Reading a nanobody interface one swap at a time

The target, a multi-ubiquitin domain-containing protein from Bacillales (possibly just one domain of it): MQEEKKEHQVQIYLNSRPRIVDKEKLSFRDVIVLYYGSYDENPNVAYTVSHKRNEHTPSVSMVDGDEVQVKEGMMFSVSKTDKS

The starting binder, a nanobody of 122 residues: QVQLVESGGGSAQPGGSLRLSCAVSGSISIIYRMGWFRQAPGKQRELVARIGSGGTNRNYADSVKGRFTISRDNGWNTVYLQSNSLKPEDSAVYYCNVRGFDPDSIPLEEYWGQGTQVTVSS

Structure prediction before any mutation:
């Protein structure tokens, strides 16, 4: 079931899953929470986050503290690795 | 049913402090952002402070920077606003706001508290 997008919202993709978000900046940690539901503070967990405007543009990596202004159709890749 | 319970409002002298709290209860899947807005009579509701669920991205209105601090508990169910160096222009109804989402639903969810009055003497 799909609900109506509000005027100041955009649809993005997190590992190909659609998500409606506010038209604002998303931080590295915001992207992780939007995909995984939480951010793990355990130092043995490492996150990899990148984004691109569309299939034809290069990926841009993010690190903790980075932000990106979201645009309609923006595609995020998100993963985590446990180093323990 | 999601409920937001604000507390900590009241009266203060100029230069005083108040600590606002907002506790979230009920069925919300994932909390994405929490924050405080305020509205004085005859004015539009304005953002005061916002914090992301990742805990590091805090945003403040220019009018409160350096005086107000937003924080949240480790359980992510309560958000606080430490309001120091209060001025008469800080008098308003303060509203807790929570943005969340359900992994099985695309739209964001939004919830508002009923508001708590803050009054700073002139």
């Amino acid at each position: 079931m799909q609900e109506e997008k509000k005027e100041h919202q955009v649809q993005i993709y997190l590992n190909s899953r659609p998500r409606i978000v506010d038209k604002e900046k998303l931080s590295f940690r915001d992207v992780i929470v939007l995909y995984y539901g939480s951010y793990d503070e355990n130092p043995n967990v490492a996150y990899t986050v990148s984004h691109k405007r569309n299939e034809h543009t290069p990926s841009v990596s993010m690190v903790d503290g980075d932000e990106v202004q979201v645009k309609e159709g923006m595609m995020f890749s998100v993963s985590k690795t446990d180093k323990s | 049913q999601v409920q937001l319970v604000e507390s900590g409002g009241g009266s203060a002298q100029p230069g005083g402090s108040l600590r606002l709290s907002c506790a979230v209860s009920g069925s919300i899947s994932i909390i994405y952002r929490m924050g405080w807005f305020r509205q004085a009579p005859g004015k539009q509701r304005e953002l005061v402070a916002r914090i992301g669920s990742g805990g590091t991205n805090r945003n403040y209105a220019d009018s409160v920077k350096g005086r107000f601090t937003i924080s949240r508990d480790n359980g992510w169910n309560t958000v606080y606003l430490q309001s120091n160096s209060l001025k008469p222009e800080d008098s308003a109804v303060y509203y807790c706001n929570v943005r969340g989402f359900d992994p099985d639903s695309i739209p964001l969810e939004e919830y508002w508290g009923q508001g708590t009055q803050v009054t700073v003497s002139s």

The site spans strand residues of the target, including Pro18 to Asp22, Lys25 and Leu26, the loop residue Glu24, and a helical patch of Arg29, Asp30, Val33 and Leu34. The nanobody meets it with its three binding loops, CDR1, CDR2 and CDR3. Numbering is sequential along each chain and follows no antibody scheme.

Every structure and outcome here is a computed prediction, and none comes from an experiment. Each candidate makes one swap in the incumbent, the best design so far, which at first is the starting binder.

What does S105H, in CDR3, do? The candidate scores level with the incumbent and is set aside. The binder's Ser105 makes a backbone hydrogen bond to the target's Arg19, which histidine only grazes. Small gains elsewhere may compensate, or that bond may matter little.

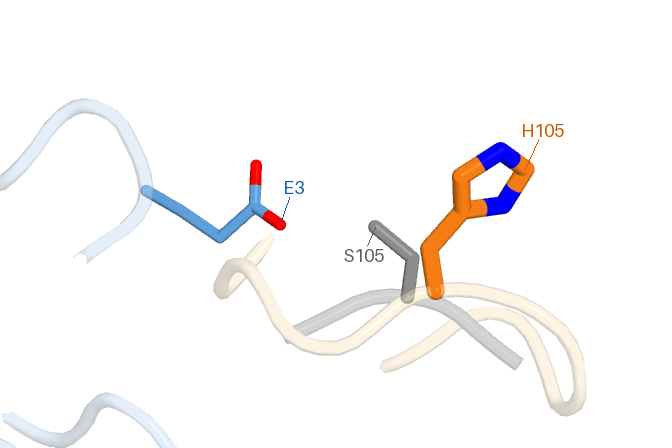
S105H near the target's Glu3, with the old side chain in gray, the new one in orange and target residues in blue. Only one of the repeated predictions is pictured each time, with dashes for its possible hydrogen bonds; a bond that most other predictions lack is treated as absent in the text.

How does R99L, also in CDR3, fare? It scores below the incumbent. The binder's Arg99 forms a salt bridge with the target's Asp22, and leucine has no charge to offer an aspartate. The variant cannot be placed reliably on the target, so the lost charge pair is a likely cause, though an inferred one.

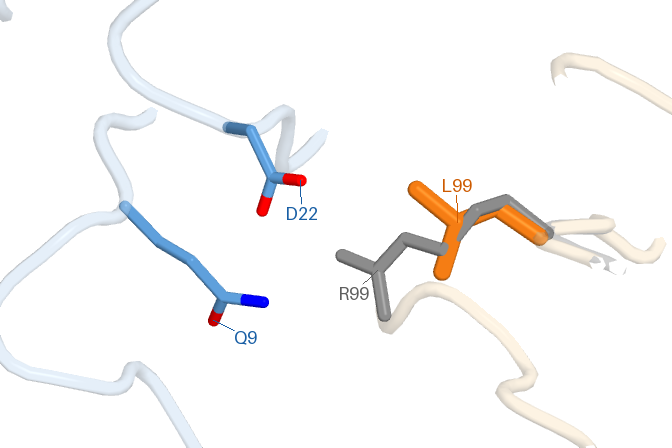
R99L with the target's Gln9 and Asp22.

What happens with I31H in CDR1? The candidate scores far below the incumbent. The binder's Ile31 only brushes the target's Val33, and the histidine version has no dependable binding geometry. So faint a contact does not explain the drop; perhaps isoleucine helps shape its own loop.

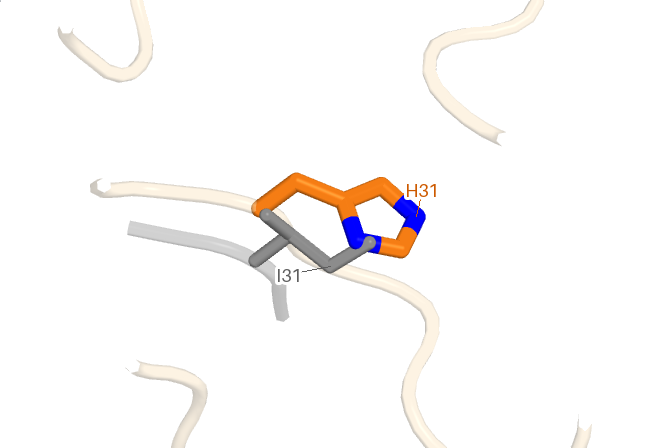
I31H laid onto the earlier design's pose, with no target residue close enough to draw.

And Y32Q, one position along? This swap scores below the incumbent. The binder's Tyr32 rests against the target's Leu26 and Leu34, and with glutamine the modelled complex becomes uncertain. A broad aromatic ring probably covers those greasy side chains better than a flexible, polar amide can.

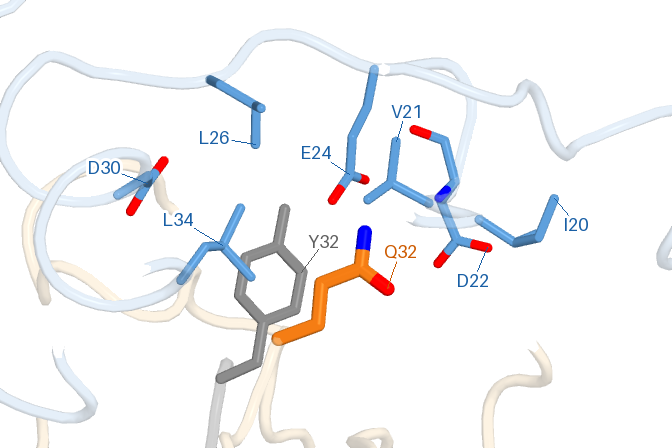
Y32Q among target residues including Val21, Asp22, Glu24, Leu26 and Leu34.

Where does S53D, in CDR2, land? Far below the incumbent is where it scores. The binder's Ser53 sits against the target's Val33, while the aspartate variant finds no convincing placement. A larger, charged group plausibly suits this nonpolar neighbor poorly, and the target's nearby Asp30 may repel it.

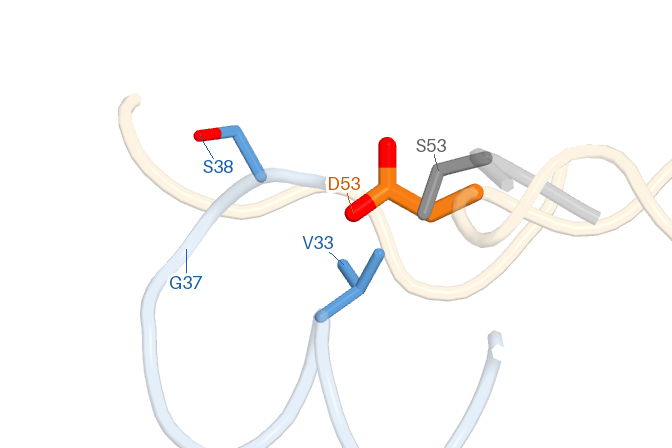
S53D laid onto the earlier design's pose, with the target's Val33, Gly37 and Ser38.

What comes of G54R in the same loop? It scores below the incumbent. The binder's Gly54 hydrogen-bonds through its backbone to the target's Arg29, and the variant's position is left in doubt. Arginine could crowd the site, bring like charges together or disfavor a turn that glycine allows.

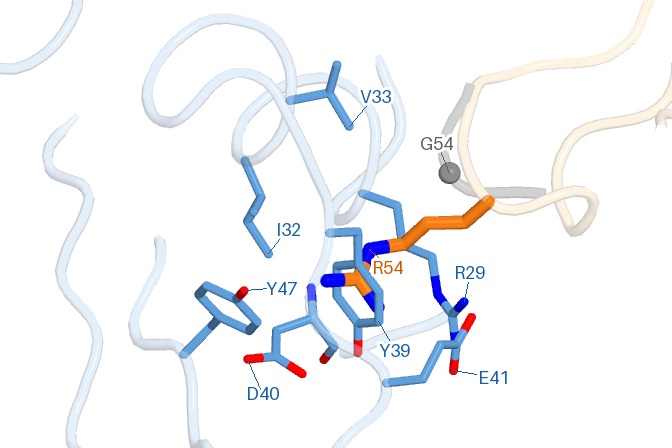
G54R laid onto the earlier design's pose, with target residues including Arg29, Val33, Tyr39 and Glu41.

How about R50L, also in CDR2? The candidate scores far below the incumbent. The binder's Arg50 pairs with the target's Glu24 in a salt bridge that leucine cannot make, and no trustworthy complex emerges. This suggests that Glu24 needs a positive partner here.

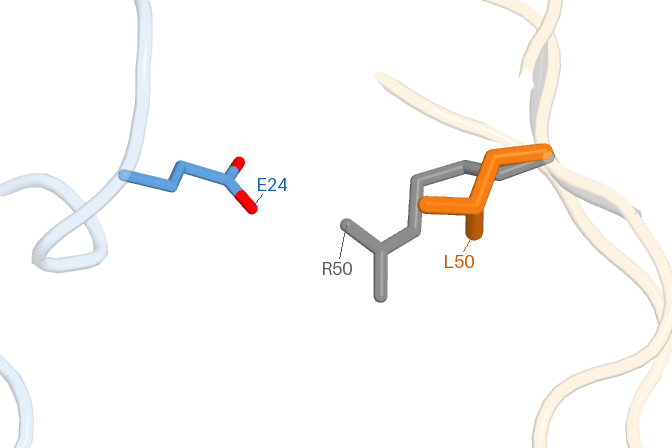
R50L laid onto the earlier design's pose, with the target's Glu24.

What is the effect of R33Q in CDR1? It scores far below the incumbent. The binder's Arg33 forms salt bridges with both Glu24 and Asp30 of the target, whereas the glutamine variant has no clear way of sitting. Glutamine can donate hydrogen bonds but is shorter and neutral, so polarity alone appears insufficient.

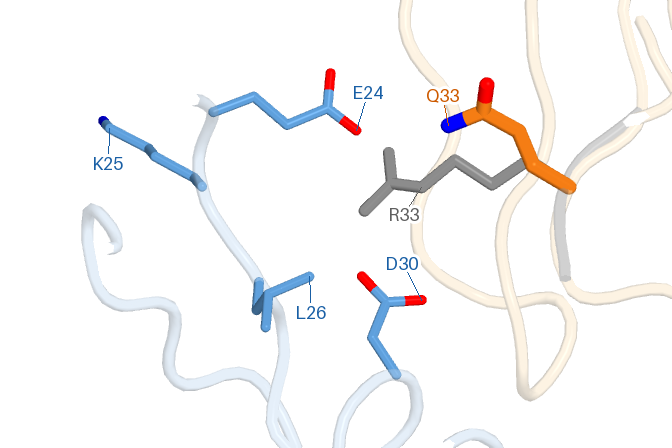
R33Q laid onto the earlier design's pose, with the target's Glu24, Lys25, Leu26 and Asp30.

What does P107G bring to CDR3? The candidate scores far above the incumbent and takes its place. The binder's Pro107 leans on the target's Glu3, while glycine only skims Glu3 and Ile20. Next door, the binder's Leu108 gains a backbone-to-backbone hydrogen bond with the target's Ile20.

Further off, the binder's Ile30 reaches the target's Leu34 and its Ser53 bonds to Asp30, although its Ile106 and Leu108 give up packing with the target's Arg19 and Val21, respectively. Proline restricts the backbone, so glycine may free the loop to settle along the target's strand. Later candidates all carry P107G.

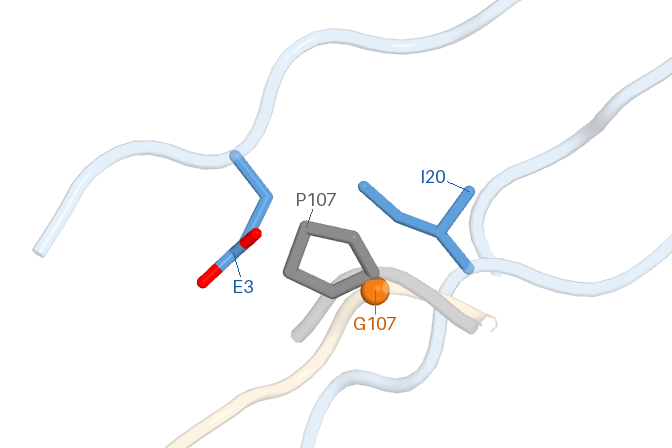
P107G with the target's Glu3 and Ile20.

How does F101D, in CDR3, compare? It scores far below the new incumbent. The binder's Phe101 lies against the target's Arg19 and Leu34, and with aspartate the arrangement is unresolved. An acid might seem a natural partner for arginine, but the ring's broad nonpolar surface is probably what this spot needs.

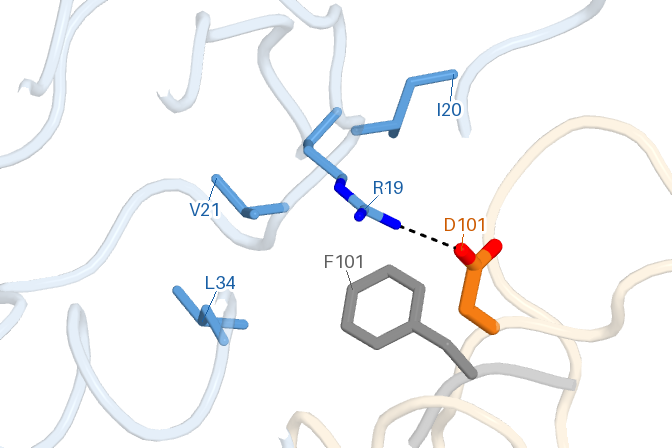
F101D with the target's Arg19, Ile20, Val21 and Leu34.

What follows from I106H in that loop? The swap scores below the incumbent. Like the binder's Ile106, histidine contacts the target's Pro18 and Ile20 and keeps the backbone pairing with Ile20. It trades packing with the target's Glu3 for a backbone hydrogen bond, and the binder's Gly107 gains bonds too.

In CDR1, however, the binder's Ile30 loses the target's Leu34, and its Tyr32 loses Glu24 and Leu26. Those distant losses may outweigh the local gains.

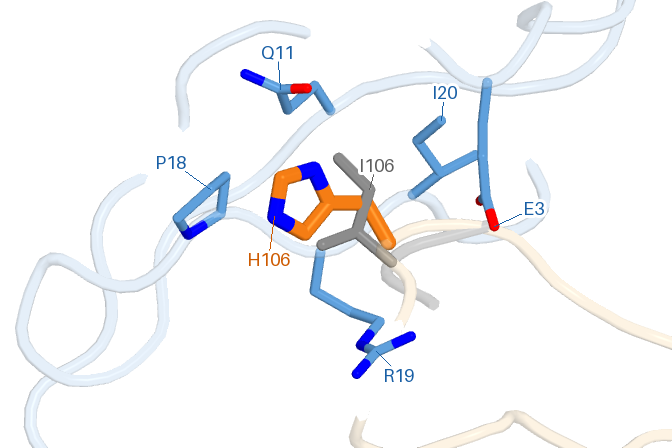
I106H with the target's Glu3, Gln11, Pro18, Arg19 and Ile20.

What about T56S in CDR2? The candidate scores about even with the incumbent, which stays. The binder's Thr56 makes only glancing contact with the target's Arg29, and serine is similarly loose beside Ser27 and Arg29. Threonine's extra methyl group seems to contribute little.

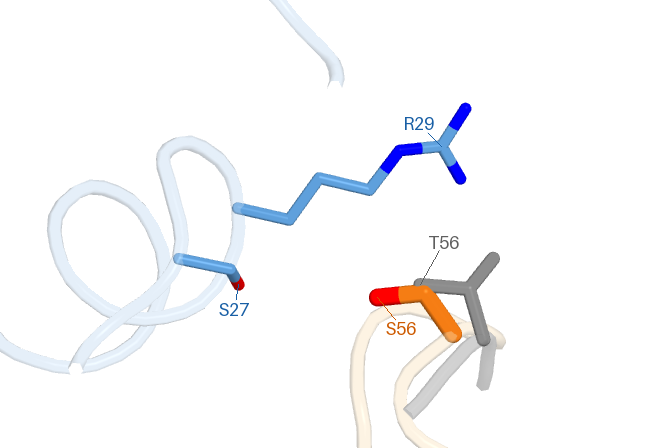
T56S with the target's Ser27 and Arg29.

How does R33L do in CDR1? It scores below the incumbent. The salt bridges from the binder's Arg33 to the target's Glu24 and Asp30 disappear, and the nanobody adopts a different pose, with leucine against the target's Arg29. Both neutral replacements tried here fall short, which points to the positive charge as an anchor.

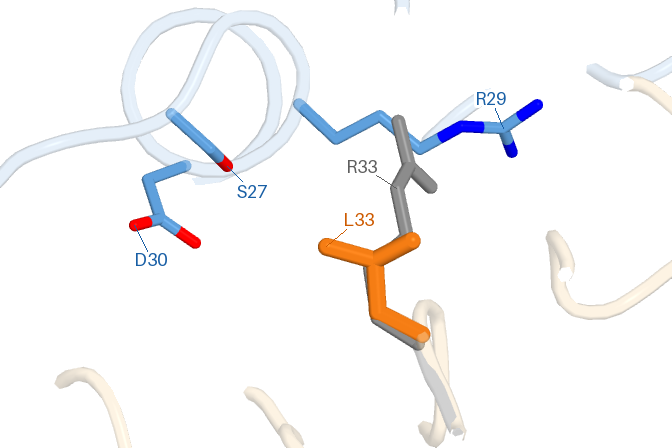
R33L with the old binder laid onto the new pose, beside the target's Ser27, Arg29 and Asp30.

Where does L108N, in CDR3, leave the design? It scores far below the incumbent. The binder's Leu108 pairs its backbone with the target's Ile20, whereas asparagine merely brushes Gln9, Ile20, Val21 and Asp22. The pose shifts, and the binder's Ile30 and Tyr32 lose the same contacts as with I106H. A nonpolar side chain may help seat the loop on this strand.

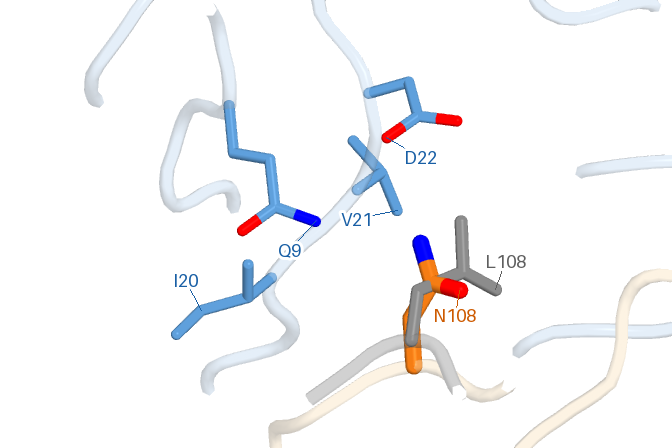
L108N with the target's Gln9, Ile20, Val21 and Asp22.

What does S53G do in CDR2? The candidate scores above the incumbent and replaces it, so S53G is carried forward. The binder's Ser53 hydrogen-bonds to the target's Asp30 and presses against Asp30 and Val33, while glycine hardly meets either.

The gains come elsewhere: the binder's Tyr32 trades the target's Asp30 for Val21 and Asp22, and its Arg33 bonds to the backbone of the target's Lys25, though its Leu108 loses the backbone bond to Ile20. Taken with S53D, this suggests a tight spot where less bulk lets neighboring residues fit better.

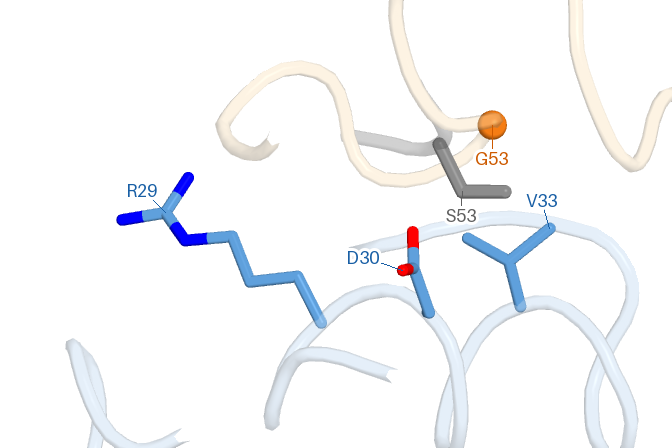
S53G with the target's Arg29, Asp30 and Val33.

And F101Y in CDR3? It scores above the incumbent and is kept. Tyrosine preserves the contacts of the binder's Phe101 with the target's Arg19 and Leu34 and adds a hydrogen bond to the backbone of Ile20, while the binder's Thr56 loses one to the target's Ser27. Unlike aspartate, tyrosine adds polarity without giving up the ring, which likely explains their opposite outcomes.

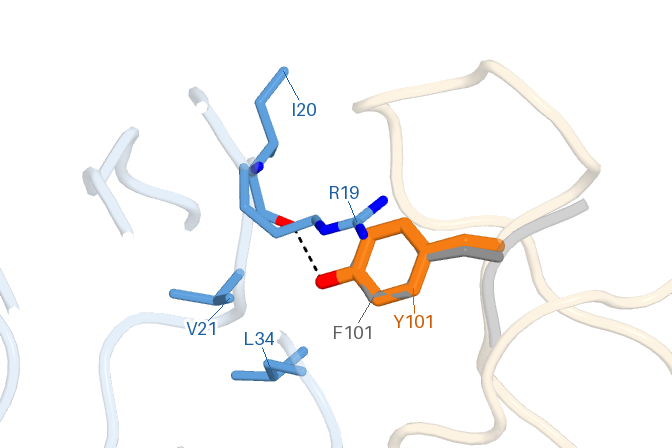
F101Y with the target's Arg19, Ile20, Val21 and Leu34.

The best design overall combines P107G, S53G and F101Y. It scores far above the start, and its interface is predicted with confidence.

Its sequence is: QVQLVESGGGSAQPGGSLRLSCAVSGSISIIYRMGWFRQAPGKQRELVARIGGGGTNRNYADSVKGRFTISRDNGWNTVYLQSNSLKPEDSAVYYCNVRGYDPDSIGLEEYWGQGTQVTVSS

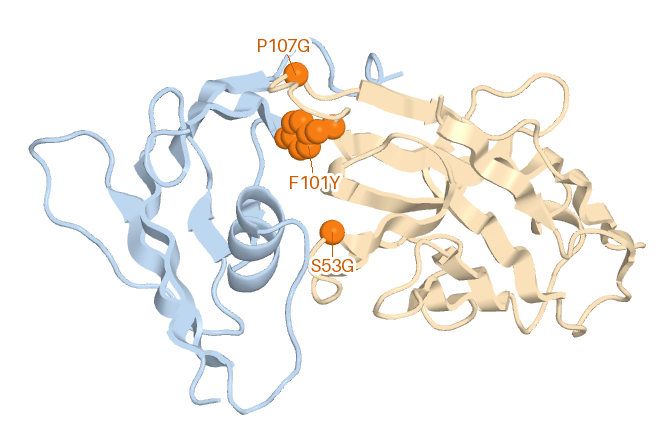
The whole final complex, with the target in pale blue, the binder in pale orange and side chains that differ from the start as orange spheres.

What, then, does this target want from a binder? The predictions favor positive charges facing its acidic residues: the binder's Arg33 opposite Glu24 and Asp30, Arg50 opposite Glu24, and Arg99 opposite Asp22. They also favor aromatic rings at binder positions 32 and 101, both reaching the target's Leu34. Tyrosine suits both, covering nonpolar surface while hydrogen-bonding to the target.

Along the target's strand from Pro18 to Val21, the predictions favor nonpolar Ile106 and Leu108 in the binder, with a flexible glycine between them. Beside the target's helix they favor glycines at binder positions 53 and 54. The binder's Ile31 is worth keeping despite its slight contact, while positions 56 and 105 tolerate the one swap tried at each.

The changes to avoid, by these predictions, are neutral replacements for the three arginines, bulk or charge at binder positions 53 and 54, and polar substitutes for the binder's two interface rings or its Ile31, Ile106 and Leu108.